# Side-chain swaps at an antibody interface with a DUF995 protein

The target was a DUF995 domain-containing protein from Paracoccaceae.

Target sequence: MRISFLAFLLTAATLAAAEETPVSTETFRAYAEGWTLYFEEDGEPFGAEAFRRDGTVTWKPEGGPCIDGVWGGDETGRICFLYPEAMACWRITRDGDGKIARMEDGSLEIRIVGRDRRPLVCGDEPAI

Starting antibody Fv, with heavy (HC) and light (LC) chains each numbered sequentially: VH: DVQLQESGPSLVKPSQTLSLTCSVTGDPFFGGALSWIRKFPGNRLEYMGYVFYNGRTYYNPSLKSRISITRDTSKNQYYLDLNSVTTEDTATYYCANPLLEYWGQGTLVTVSA VL: DIVLTQSPATLSVTPGNSVSLSCRASQSVRRSLHWYQQKSHESPRLLIKYASSLESGIPSRFRGRGRGTRFRLSINSVETEDFGMYFCQQNKRFPFTFGGGTKLEIK

Every structure and outcome here was predicted by a model, and none was tested in the lab.

## The light chain's first loop and the heavy chain's second

The first swap was LC R31E. The arginine lay against target D105 and hydrogen-bonded to its backbone. With glutamate there, predicted binding weakened, so the starting design remained the template, the best design so far. LC E31 still touched D105 but lacked the hydrogen bond, a loss that may have contributed.

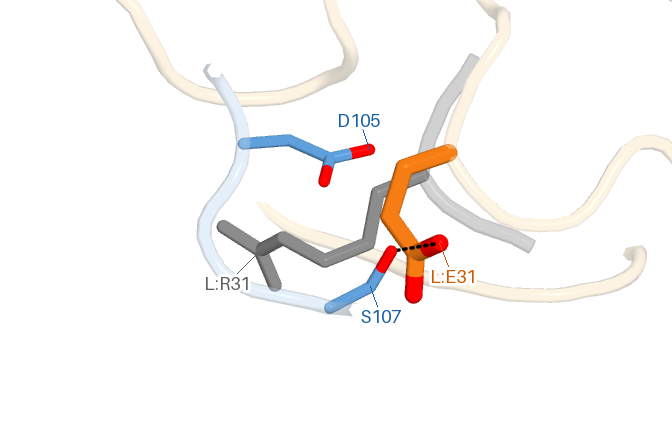
LC R31E beside target D105 and S107, with the old side chain gray, the new one orange and target residues blue. In every panel, a dashed line is a polar contact in that particular model; the text goes by what most predictions agree on, which may be fewer bonds.

HC F52L replaced a ring resting on target G69, L82, Y83 and P84. Following the swap, modelled binding was reduced. Leucine reached only target V70 and L82, and the antibody shifted, rearranging the contacts of HC F29 and F30. Hydrophobicity alone apparently could not replace a broad, flat ring.

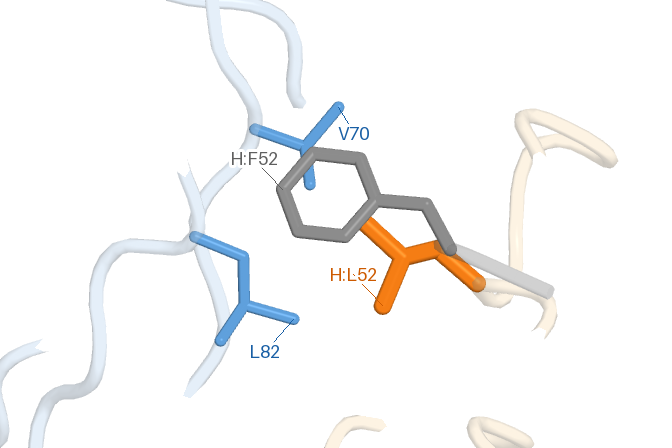
HC F52L near target V70 and L82, with the old binder laid onto the new pose.

HC F52G removed that same side chain from target G69 and L82 to P84 altogether. Once glycine was introduced, the predicted interaction weakened sharply. The model could no longer place the antibody reliably, suggesting that the ring was an anchor.

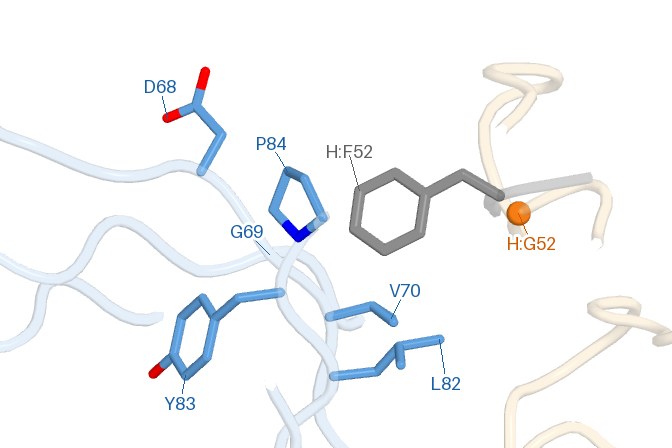
HC F52G laid onto the template's pose, with target D68, G69, V70, L82, Y83 and P84.

LC R30Y changed an arginine that had no consistent contact with the target. For this variant, the model expected binding to rise, and it became the template. Tyrosine settled against target D105 and S107, where an uncharged but polar side chain may suit the loop.

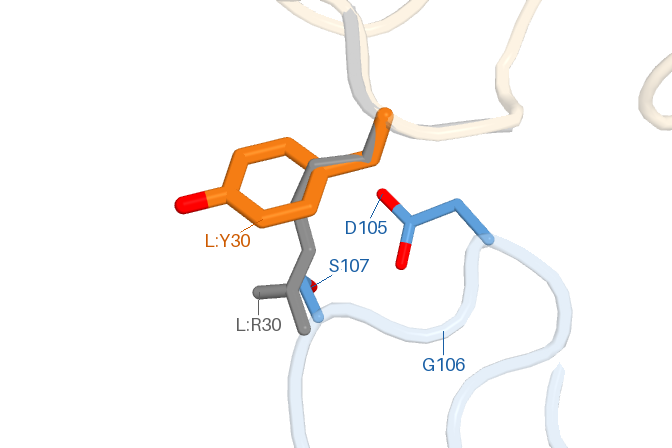
LC R30Y near target D105, G106 and S107, with the old binder laid onto the new pose.

LC Y30Q then traded that ring on target D105 and S107 for an amide. With glutamine, predicted binding held about steady, and the template kept tyrosine. Glutamine only grazed the two residues, while HC Y50 gained packing against target P84. Close aromatic contact therefore seemed optional at LC position 30.

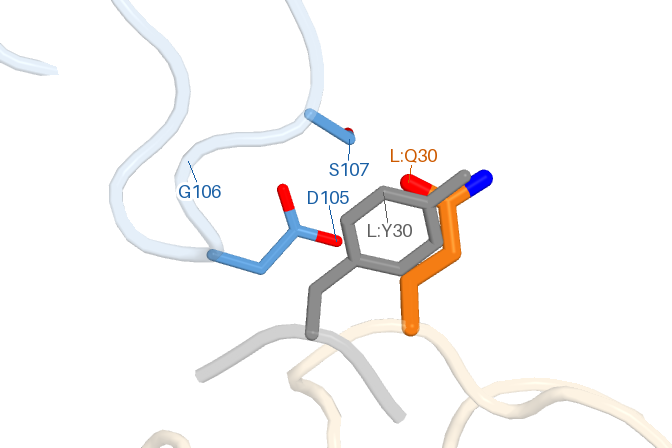
LC Y30Q beside target D105, G106 and S107.

## Around target P84 and S107

HC Y58A cut back a tyrosine that leaned on target P84 and E85. Following this swap, computed binding was enhanced, and alanine joined the template. It scarcely reached either residue, but HC Y50 now packed against target P84 and HC F52 against target D68. Removing the ring may have let its neighbours settle better.

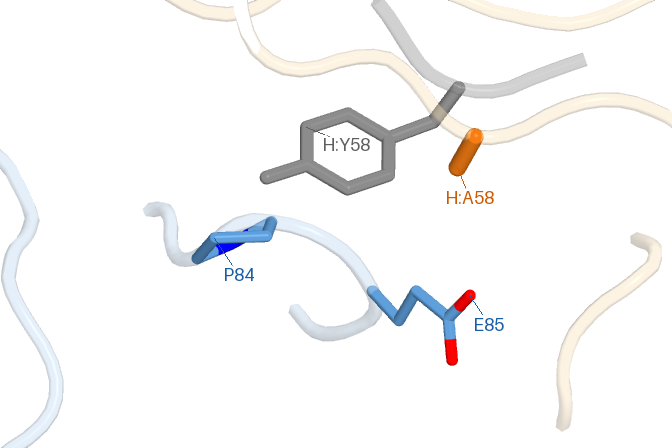
HC Y58A beside target P84 and E85.

LC Y30I put a branched hydrocarbon in place of the tyrosine on target D105 and S107. Once isoleucine was in, the modelled interaction weakened. It touched only S107, LC R31 lost its backbone hydrogen bond to target D105, and some heavy-chain packing disappeared. Branching close to the backbone may fit this loop less well than tyrosine or glutamine did.

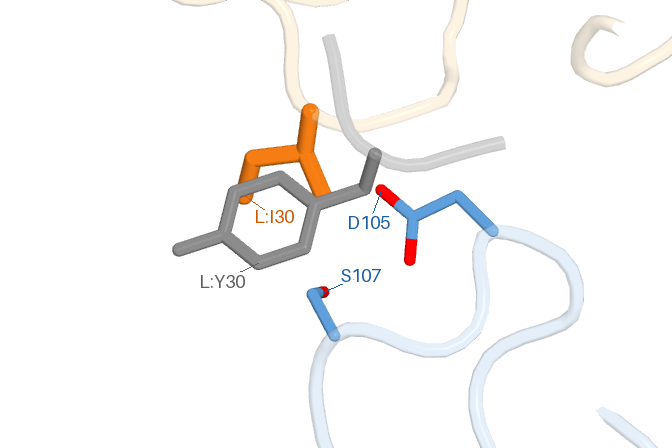
LC Y30I beside target D105 and S107.

HC T57S removed a methyl group from a residue with no lasting target contact. For serine, the model expected binding to rise, and the swap was carried forward. Serine made no stable contact either, although LC F94 gained packing against target E85. The contacts did not clearly explain the improvement.

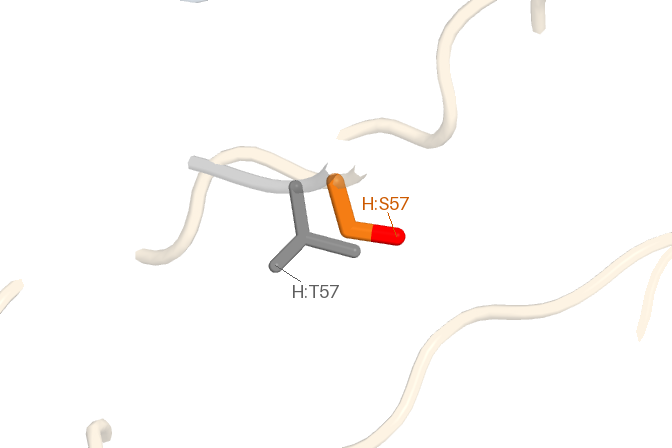
HC T57S, with no target residue close enough to be drawn.

## The L82 to M87 stretch and the D105 loop of the target

HC P98F replaced a proline in the third heavy-chain loop that sat against target L82. With phenylalanine, predicted binding weakened greatly. The ring reached target L82 and M87, but HC Y50 lost its contact with the former and LC F96 with the latter. It probably crowded a space that was already well filled, and proline's rigidity may have mattered too.

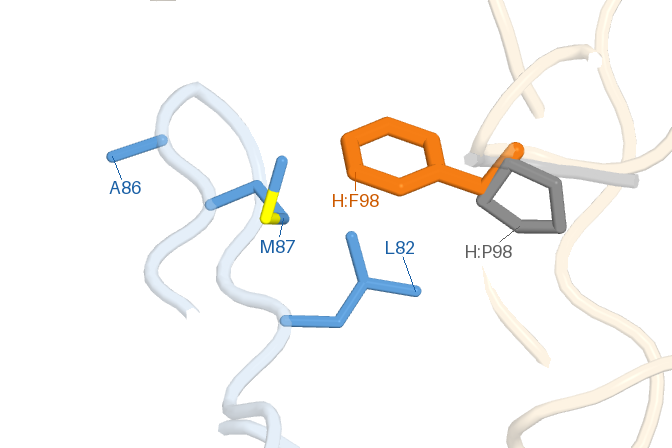
HC P98F among target L82, A86 and M87.

LC R31S shortened the arginine that touched target D105 and shared a backbone-to-backbone hydrogen bond with it. Following the change, modelled binding was reduced. Serine kept both interactions, and other light-chain residues added contacts, while HC F52 lost touch with target D68. Nothing at the swapped position accounted for the drop.

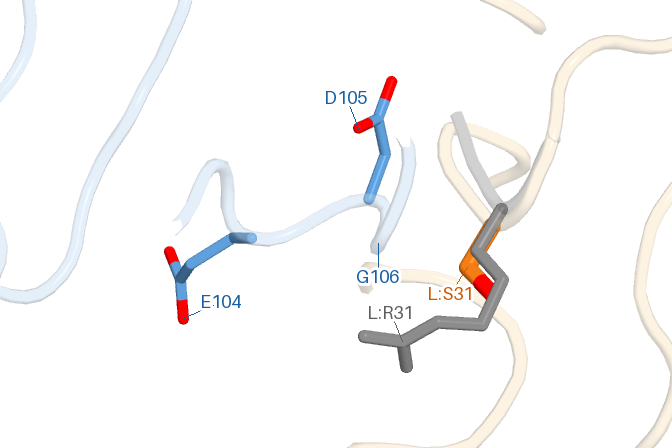
LC R31S beside target E104, D105 and G106.

LC F94N exchanged a ring lying against target E85 for a small amide. Once asparagine was introduced, the computed interaction weakened. It hydrogen-bonded to E85, but HC F30, Y50 and F52 each gave up an interaction. A hydrogen bond that competes with water may have been poor compensation for the ring's packing.

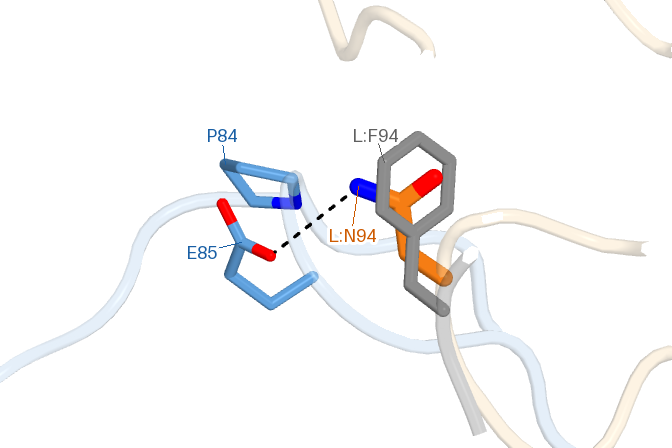
LC F94N beside target P84 and E85.

LC R31N placed an amide where arginine had packed against target D105 and bonded to its backbone. For this variant, the model expected binding to fall steeply. Asparagine preserved both interactions. HC F52 again lost target D68, but it had also done so in milder cases, leaving the size of the fall unexplained.

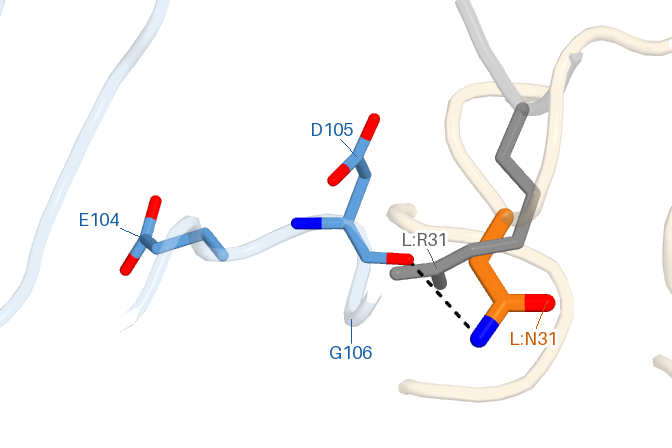
LC R31N beside target E104, D105 and G106.

LC R31E came up again, replacing the same arginine on target D105 in a template now carrying LC Y30, HC S57 and HC A58. With glutamate, predicted binding held roughly steady, and the template kept arginine. This time the backbone hydrogen bond survived and LC S32 gained packing against D105. The swap's cost seemed to depend on its surroundings, which argued against simple charge repulsion.

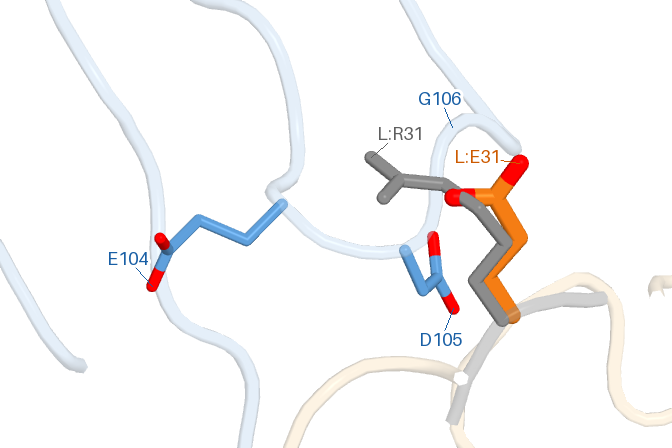
LC R31E beside target E104, D105 and G106.

HC A58I enlarged the alanine that only brushed target P84 and E85. Following the swap, modelled binding was essentially unaltered, so alanine stayed. Isoleucine rested on P84, and the light chain added some contacts. As with tyrosine earlier, more direct packing from this position appeared to offer no advantage.

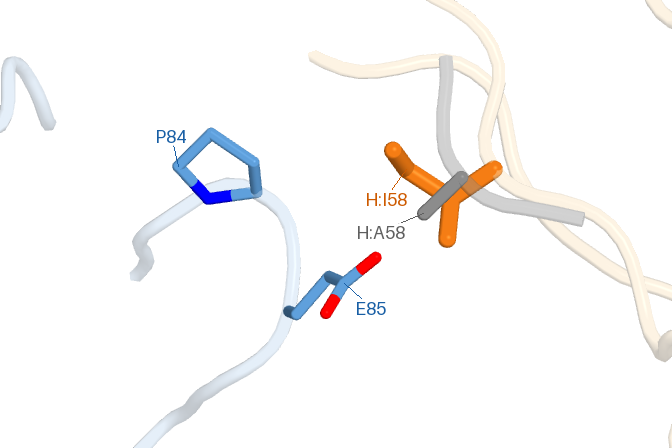
HC A58I beside target P84 and E85.

LC S32R replaced a small serine that hydrogen-bonded to target D105. Once arginine was introduced, the predicted interaction weakened dramatically. It formed a salt bridge with D105 and bonded to the backbone of target M87. However, LC R31 lost its backbone bond to D105, and LC K92 lost both its own salt bridge there and its hydrogen bond to target S107. The long side chain seemed to displace a network worth more than what it added.

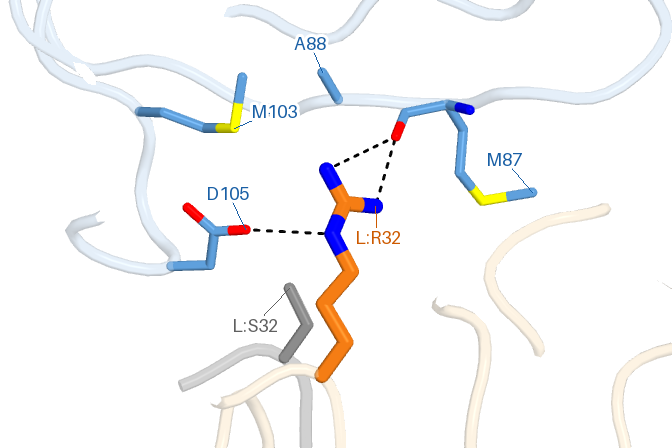
LC S32R among target M87, A88, M103 and D105.

## Heavy-chain loops around target V70

HC F30W enlarged a ring nestled against target V70, W71, C80 and L82. For tryptophan, the model expected binding to fall. It kept C80 and L82 and reached target M87, but left V70 and W71. The larger ring probably could not sit where phenylalanine had.

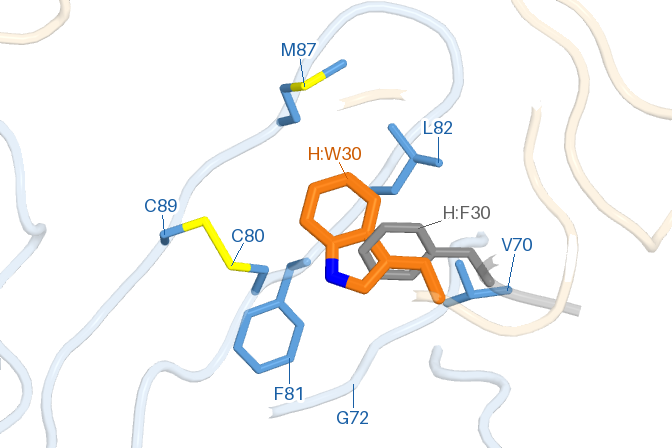
HC F30W among target V70, G72, C80, F81, L82, M87 and C89.

HC Y53K put a flexible, positive side chain in place of a ring lying across target T56, G69 and V70. With lysine, predicted binding improved, and the variant became the template. Lysine gave up that packing and hydrogen-bonded to the backbone of target D54. HC R56 gained a salt bridge with target D68, and HC Y50 exchanged a backbone bond at target P84 for one at A86. Positive charge may suit this acidic neighbourhood, though the rearranged neighbours could matter as much.

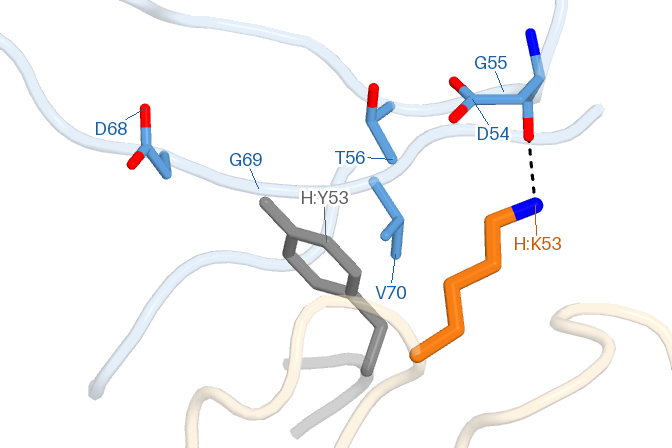
HC Y53K near target D54, G55, T56, D68, G69 and V70.

## The whole interface

The best design combined LC R30Y with HC Y53K, T57S and Y58A, and was predicted to bind far better than the starting antibody.

Final sequence: VH: DVQLQESGPSLVKPSQTLSLTCSVTGDPFFGGALSWIRKFPGNRLEYMGYVFKNGRSAYNPSLKSRISITRDTSKNQYYLDLNSVTTEDTATYYCANPLLEYWGQGTLVTVSA VL: DIVLTQSPATLSVTPGNSVSLSCRASQSVYRSLHWYQQKSHESPRLLIKYASSLESGIPSRFRGRGRGTRFRLSINSVETEDFGMYFCQQNKRFPFTFGGGTKLEIK

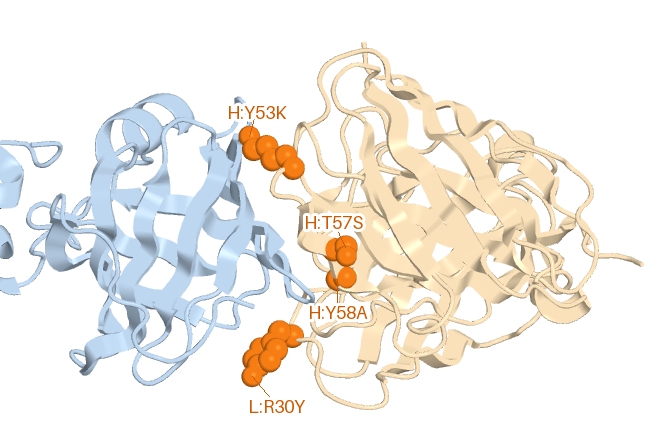
The final complex, with the target pale blue, the binder pale orange and side chains that differ from the start as orange spheres.

The predictions favored an aromatic core on the target's strands: HC F29 against G72 to D74 and C80, HC F30 against V70, W71 and C80 to L82, and HC F52 against G69, V70 and L82 to P84. Phenylalanine beat the alternatives tried at HC 30 and 52. Beside them, HC Y50 bonded to the target's backbone, and compact proline was preferred to phenylalanine at HC 98.

At the target's D105 loop, they favored a polar network of LC R31, S32 and K92, with tyrosine or glutamine at LC 30. Elsewhere they preferred lysine at HC 53, serine at HC 57, alanine or isoleucine at HC 58, and phenylalanine at LC 94.

The swaps to avoid, by these predictions, were shrinking HC F52, adding bulk at HC 30, HC 98 or LC 32, and placing isoleucine at LC 30 or serine or asparagine at LC 31. A new hydrogen bond or salt bridge did not guarantee a predicted gain, especially when neighbouring residues lost contacts in exchange.